The target is the nucleotide exchange factor GrpE from Trichonephila.

Target sequence: MSNKPDENEVSKAHLDAKEQEIELEAVKKHCEEQQDFNKELKANTDRKGEVIGKAKENIRQYKKRLELETDDIELCSGIT

Starting minibinder sequence: MSKKELIRFFLELELDFMQELVDILEKEDAESEIAAYLIIKLNERFNEKFLEIFENPDDINEEEVAKEFSEIFSGVMKEYKEIKKRKALH

Predicted starting complex, target first:
């Protein structure tokens, strides 16, 4: 006999907790990606153009990620 | 503003400060070791702040965080200026 709690109330609280967990994981992943970038930059400090170029590329990829999230989730709600 | 909208706002703010640092370092033709050091430091300070903010997400004050990001950027720029002064004495 399976456990049968109050489905509506438990389900809603479960979804709210899941959403918050997803938001926290996204921040953690961002921090991990920037830590990986820092290690890459450290390994390539010997040439001036490569440091600036890698930093510019990291920023460009980061901008692109932010634009995709915006398009998919909030700015895609409408053309005003 | 939802927590998700706040996260995106702060990520965009971080991006703006990172872009500004990189543009300044490029314009001033900073040495690669100095540029790497400052870029890494700014990135590490922002990461620390992100983790701090999102350990207590219900206490997020948008204006206070923006001020703290600006102070982090200003601190890194102050260190850059001090590095330049020391090198100029040689």
């Amino acid at each position: 006999m399976s456990n049968k709690p109050d489905e509506n109330e438990v389900s809603k609280a479960h979804l709210d907790a899941k959403e918050q967990e997803i938001e926290l994981e996204a921040v953690k992943k961002h921090c991990e990606e920037q830590q990986d970038f820092n290690k890459e930059l450290k390994a390539n400090t010997d040439r001036k153009g490569e440091v600036i170029g890698k930093a510019k590329e990291n920023i460009r990829q980061y901008k692109k990620r932010l634009e995709l999230e915006t398009d998919d989730i909030e700015l895609c709600s409408g053309i005003t | 503003m939802s927590k998700k909208e706040l996260i995106r706002f702060f990520l965009e703010l971080e991006l703006d400060f990172m872009q500004e640092l990189v543009d300044i370092l490029e314009k001033e033709d900073a040495e690669s070791e100095i540029a790497a050091y400052l870029i890494i430091k700014l990135n590490e300070r922002f990461n620390e702040k992100f983790l701090e903010i999102f350990e207590n997400p219900d206490d997020i004050n948008e204006e206070e965080v923006a001020k703290e990001f600006s102070e982090i950027f200003s601190g890194v720029m102050k260190e850059y200026k001090e590095i330049k002064k020391r090198k100029a004495l040689h």

All structures and binding effects described here are model predictions, and experiments might show something different.

The first mutant changes binder glutamate 26 to aspartate, with the starting design as the reference. Glu26, in helix 1, packs against target Ile52 and forms a salt bridge with target Lys56. Predicted binding is unchanged, and the mutation is not kept. Asp26 retains both interactions and also packs against Lys56, so the shorter acid appears sufficient.

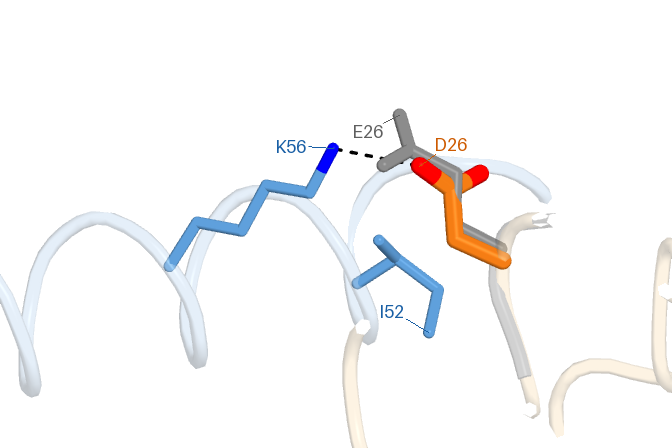
Glutamate 26 to aspartate beside target Ile52 and Lys56, with the old side chain in gray, the new one in orange and target residues in blue. In every panel, a dashed line is a polar contact in that particular model; some don't hold up in repeat predictions, and the text doesn't count them.

The next mutant changes lysine 3 to proline at the start of helix 1, where the lysine only grazes target Gln20 and Glu23. The mutation is predicted to be harmless but is not adopted. Pro3 rests against Glu23, and is probably tolerated because a helix's first turn accommodates proline well.

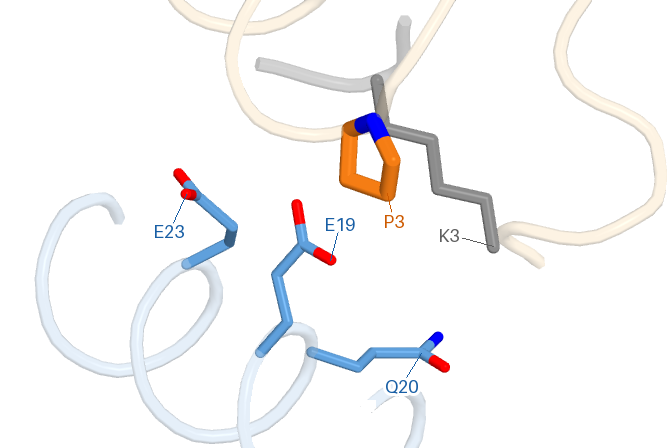
Lysine 3 to proline, with target Glu19, Gln20 and Glu23.

Glutamate 5 to aspartate alters a helix 1 residue with no persistent target contact. Predicted binding stays about the same, and the reference stands. Asp5 likewise stays clear of the target.

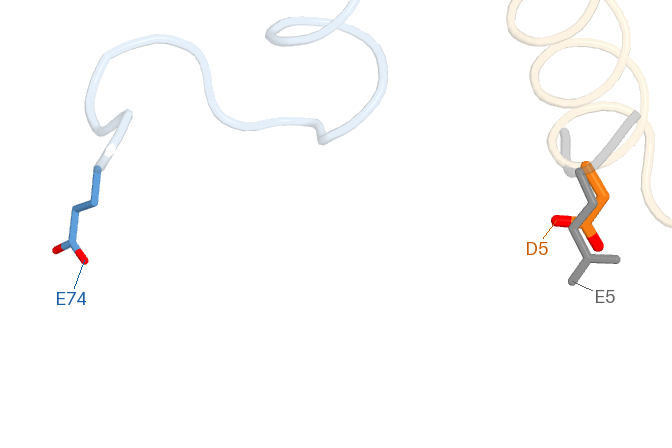
Glutamate 5 to aspartate, with target Glu74.

One mutant combines glutamate 5 to tryptophan, arginine 8 to aspartate, asparagine 43 to proline and glutamate 44 to aspartate. Arg8 lies against target Thr70. In helix 2, Asn43 hydrogen bonds to target Gln34 and Asn38, and Glu44 brushes Asn38. The combination is predicted to diminish binding sharply and is discarded. No reliable binding arrangement emerges. Proline likely disrupts the helix and cannot replace the asparagine's hydrogen bonds, though the other mutations may contribute.

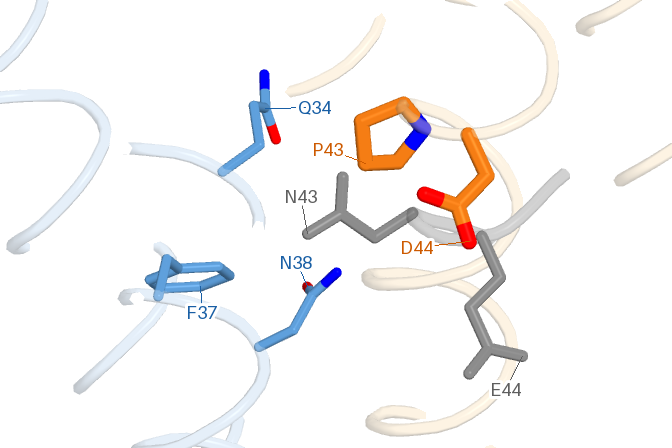
Asparagine 43 to proline and glutamate 44 to aspartate, with target Gln34, Phe37 and Asn38.

Leucine 11 to methionine affects a helix 1 residue that contacts target His30, Tyr62 and Leu66. Predicted binding is unchanged, so leucine stays. Met11 meets the same residues and preserves a backbone hydrogen bond to Tyr62, suggesting that either medium-sized hydrophobic side chain fits.

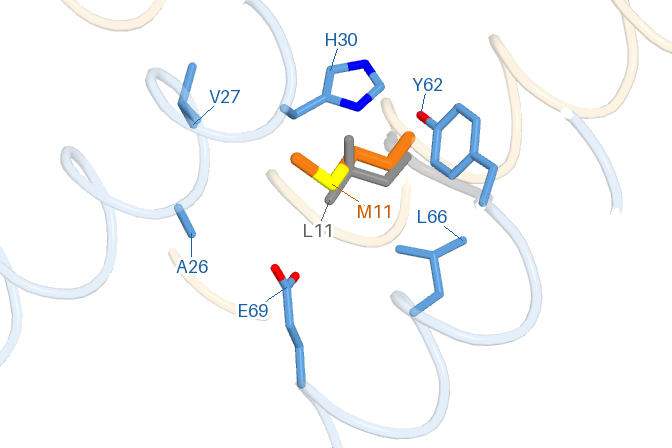
Leucine 11 to methionine, with target His30, Tyr62 and Leu66.

Another mutant carries glutamate 12 to alanine, isoleucine 39 to threonine, leucine 51 to alanine and phenylalanine 54 to tyrosine. Glu12 and Leu51 lightly touch target Leu66 and Cys31, respectively, while Ile39 packs against target Leu41 and Phe54 against target Leu24 and Val27. The set is predicted to be harmless and is not carried forward. Ala12 remains marginal, Ala51 loses contact, Thr39 still meets Leu41, and Tyr54 lies against Leu24 and target Lys28. These positions seem to allow some variation.

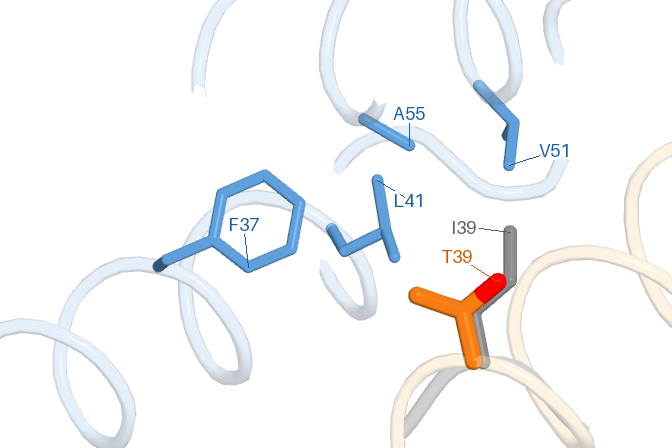
Isoleucine 39 to threonine, with target Phe37, Leu41, Val51 and Ala55.

Leucine 15 to phenylalanine enlarges a helix 1 side chain that sits against target Ile59, Tyr62 and Lys63. This mutation is predicted to boost binding, and the mutant becomes the reference. Phe15 keeps those partners and also reaches target His30, while binder Asp16 gains a salt bridge with Lys63. The ring probably fills this partly aromatic patch more completely, outweighing the contacts that binder Leu11 and Glu14 lose with Tyr62.

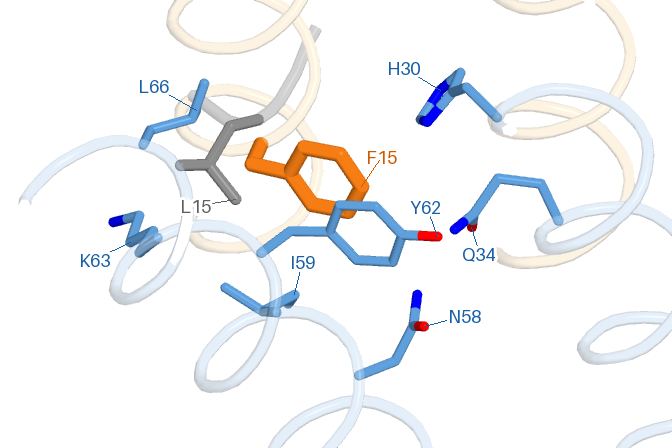
Leucine 15 to phenylalanine, with target His30, Ile59, Tyr62 and Lys63.

Isoleucine 7 to arginine replaces a helix 1 residue lying against target Glu23 and Val27. Predicted binding is improved, and this mutant is the new reference. Arg7 maintains that packing, adds target Ala26, and forms salt bridges with target Glu23 and Glu69. Arginine likely suits the site because its hydrocarbon stem covers nonpolar surface while its charged tip reaches the acids.

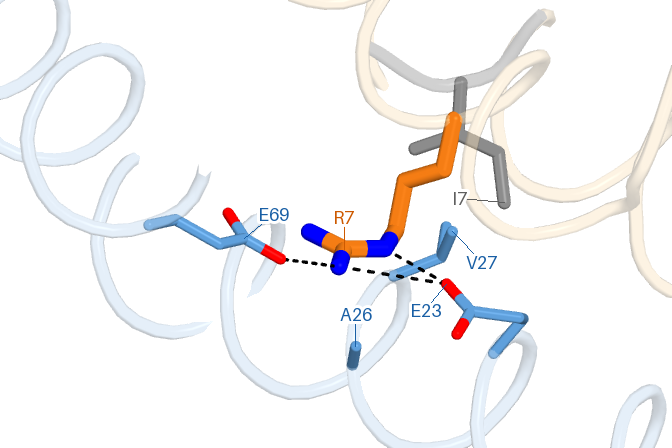
Isoleucine 7 to arginine, with target Glu23, Ala26, Val27 and Glu69.

Glutamate 33 to lysine reverses a charge in helix 2, where the glutamate just brushes target Thr45. Predicted binding is essentially unaffected, and the reference is retained. Lys33 packs against Thr45 but finds no salt bridge, which may explain why the charge matters little.

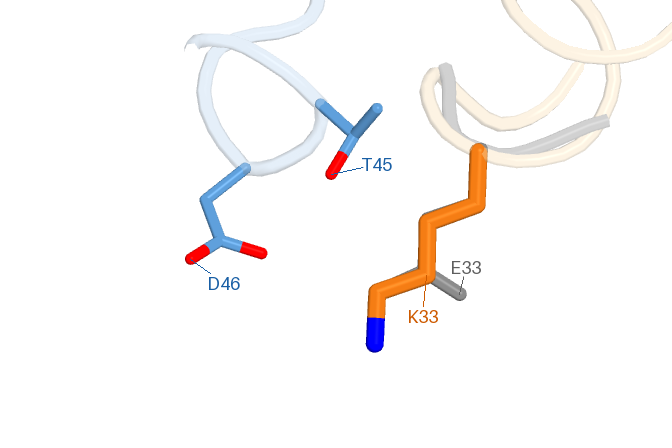
Glutamate 33 to lysine, with target Thr45 and Asp46.

The next mutant joins leucine 25 to tyrosine, alanine 36 to tyrosine, asparagine 43 to aspartate and glutamate 55 to arginine. Ala36 nestles against target Leu41 and Val51, and Asn43 hydrogen bonds to target Gln34 and Asn38. Leu25 and Glu55 only skim target Ile52 and Leu24, respectively. Predicted binding is greatly reduced, and the mutant is dropped. The model cannot place it with confidence. Crowding by Tyr36 and loss of the Asn43 amide are plausible causes, but neither is tested alone.

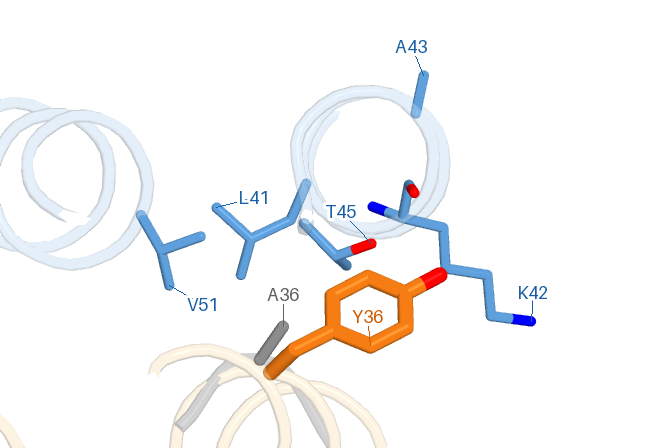
Alanine 36 to tyrosine, laid onto the earlier design's pose, with target Leu41, Lys42, Thr45 and Val51.

Lysine 3 to arginine, glutamate 26 to aspartate, serine 32 to aspartate and glutamate 33 to lysine are introduced together. Lys3 now contacts target Glu19, Gln20 and Glu23, Glu26 pairs with target Lys56, and Glu33 grazes target Thr45. Ser32, early in helix 2, hydrogen bonds to the Thr45 backbone and touches target Lys48. The combination is predicted to be helpful and becomes the reference, carrying all four mutations forward.

Asp32 hydrogen bonds to the backbone of target Gly49, Glu50 and Val51, where a loop enters a helix. Arg3 packs against Gln20 and Glu23, Asp26 keeps the salt bridge, and Lys33 rests on Thr45. A carboxylate suits the exposed backbone amides at a helix start, and the mutations at 26 and 33 were neutral individually. Asp32 is therefore a plausible source of the gain, although no mutant isolates it.

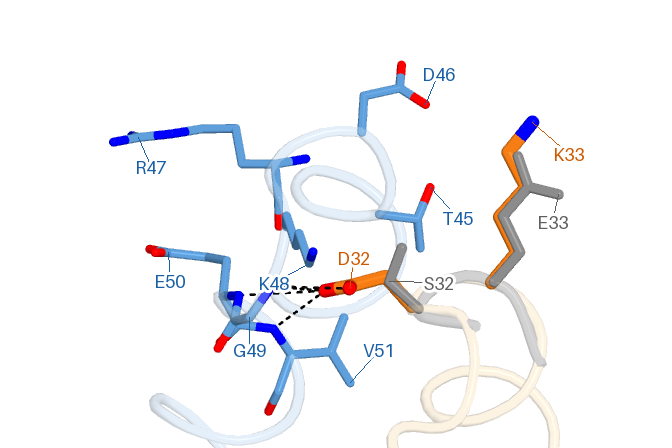
Serine 32 to aspartate and glutamate 33 to lysine, with target Thr45, Lys48, Gly49, Glu50 and Val51.

Phenylalanine 50 to methionine removes a helix 2 ring that lies against target Val27 and His30. Predicted binding is unchanged, and phenylalanine is kept. Met50 covers the same residues, so nonpolar packing seems to matter more here than aromaticity.

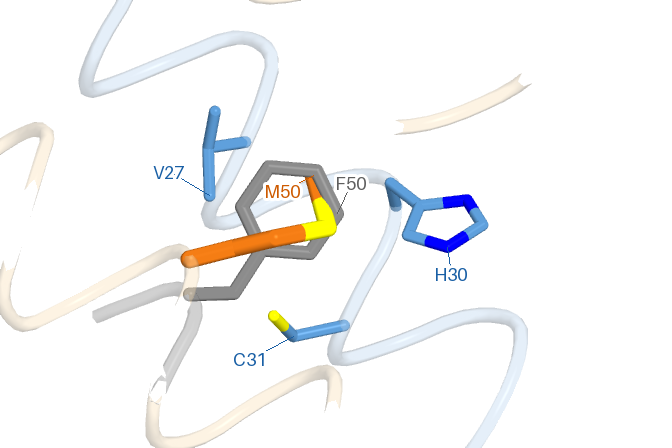
Phenylalanine 50 to methionine, with target Val27, His30 and Cys31.

A further mutant makes the reversions arginine 3 to lysine, arginine 7 to isoleucine, phenylalanine 15 to leucine and aspartate 26 to glutamate. On the target, Arg3 touches Gln20 and Glu23, Arg7 pairs with Glu23, Phe15 spans His30, Ile59, Tyr62 and Lys63, and Asp26 pairs with Lys56. Together the mutations are predicted to be very harmful, and they are rejected. Glu26 keeps its salt bridge, but Lys3 makes only faint contact, Ile7 cannot pair with Glu23, and Leu15 loses His30 and Ile59. The decline is consistent with the individual gains from Arg7 and Phe15.

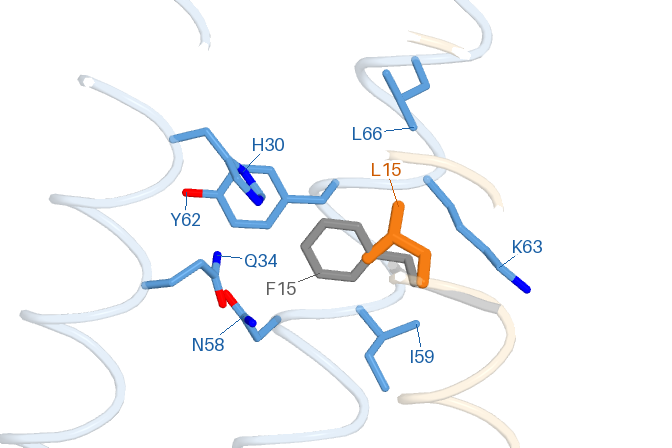
Phenylalanine 15 to leucine, with target His30, Ile59, Tyr62 and Lys63.

In helix 2, one mutant combines alanine 36 to leucine, isoleucine 39 to tryptophan, asparagine 47 to methionine and phenylalanine 54 to tryptophan. On the target, Ala36 meets Val51, Ile39 meets Leu41, Asn47 hydrogen bonds to the Cys31 backbone, and Phe54 contacts Glu23 and Val27. Predicted binding is reduced, so the reference stands. All the new side chains touch more of the target, with Trp39 reaching Phe37, Ala55, Asn58 and Ile59. However, Met47 gives up the hydrogen bond, and binder Asp32 and Lys33 lose their packing against target Thr45. The added bulk may disturb the fit.

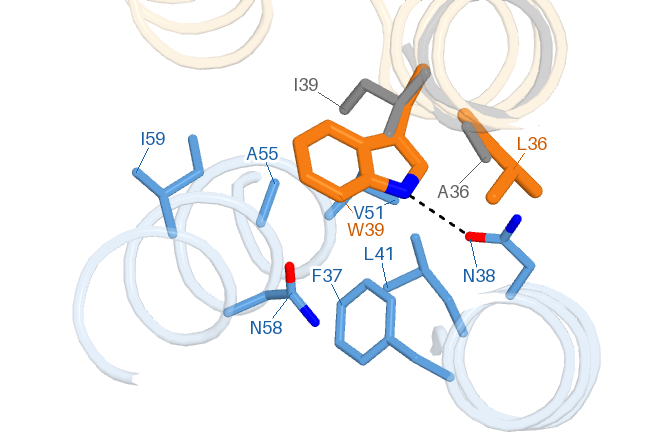
Isoleucine 39 to tryptophan and alanine 36 to leucine, with target Phe37, Asn38, Leu41, Val51 and Ile59.

Phenylalanine 15 to histidine is next combined with glutamine 19 to leucine, aspartate 26 to tyrosine and phenylalanine 50 to tyrosine. On the target, Phe15 fills the patch between His30 and Lys63, Gln19 touches Ile59, Asp26 pairs with Lys56, and Phe50 covers Val27 and His30. The mutant is predicted to diminish binding substantially and is set aside. Tyr50 keeps its packing, but His15 no longer reaches His30 and Leu19 scarcely contacts Ile59. The salt bridges from binder positions 16 and 26 also disappear. These losses probably contribute, though their shares cannot be separated.

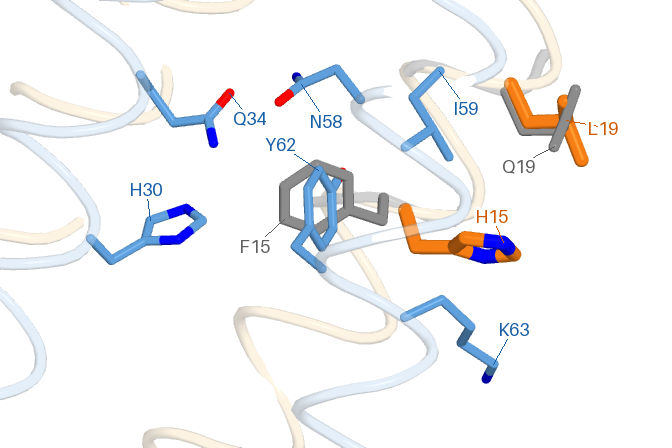
Phenylalanine 15 to histidine and glutamine 19 to leucine, with target His30, Ile59, Tyr62 and Lys63.

Lysine 4 to arginine changes a helix 1 residue resting against target Glu23. Predicted binding holds steady, and lysine remains. Arg4 adds a salt bridge to Glu23, perhaps redundant because binder Arg7 already pairs with that residue.

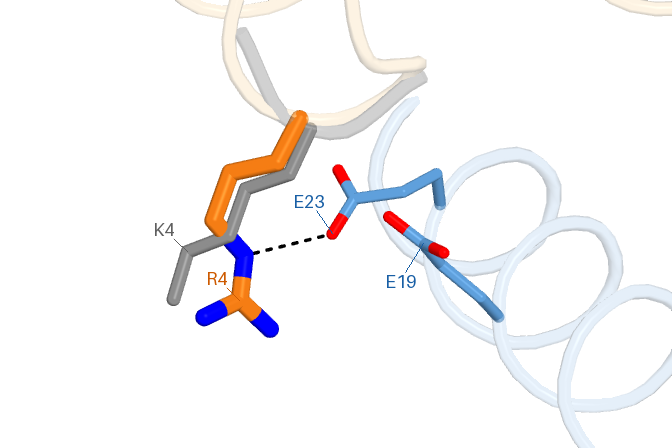
Lysine 4 to arginine, with target Glu19 and Glu23.

The best design overall is the reference carrying Arg3, Arg7, Phe15, Asp26, Asp32 and Lys33. Its modelled interface is confident, and its predicted binding is greatly improved over the start.

Final sequence: MSRKELRRFFLELEFDFMQELVDILDKEDAEDKIAAYLIIKLNERFNEKFLEIFENPDDINEEEVAKEFSEIFSGVMKEYKEIKKRKALH

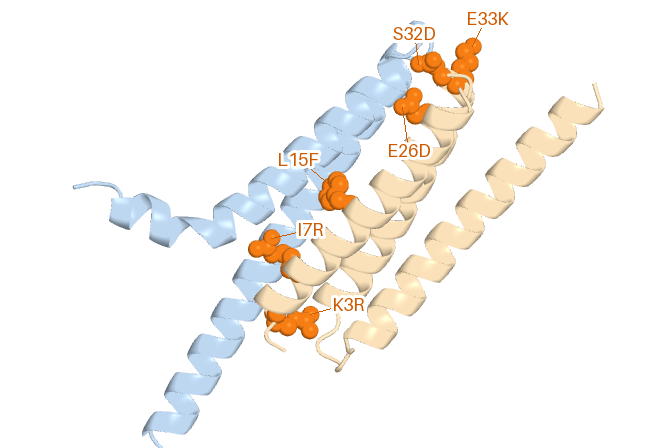
The whole final complex, with the target in pale blue, the binder in pale orange and side chains that differ from the start as orange spheres.

The predictions favor a hydrophobic contact surface with well-placed charges. In binder helix 1, the clearest preferences are phenylalanine at 15, against target His30, Ile59, Tyr62 and Lys63, and arginine at 7, beside target Glu23. Leucine or methionine suits position 11, and Met18 and Val22 cover target Ile59. Acids at 16 and 26 complement target Lys63 and Lys56.

In helix 2, the favored design places aspartate at 32 against the backbone of target Gly49 to Val51, and keeps a small alanine at 36. Asn43 hydrogen bonds to target Gln34 and Asn38, and Asn47 to the target Cys31 backbone. Ile39 and Ile40 pack against target Leu41, while phenylalanine or methionine at 50 and an aromatic residue at 54 supply further packing.

On evidence from combined mutations only, the predictions disfavor proline within helix 2, bulky residues at 36 and 39, and replacing Phe15, either asparagine or the acid at 26 with different chemistry. Extra contacts alone do not ensure better predicted binding.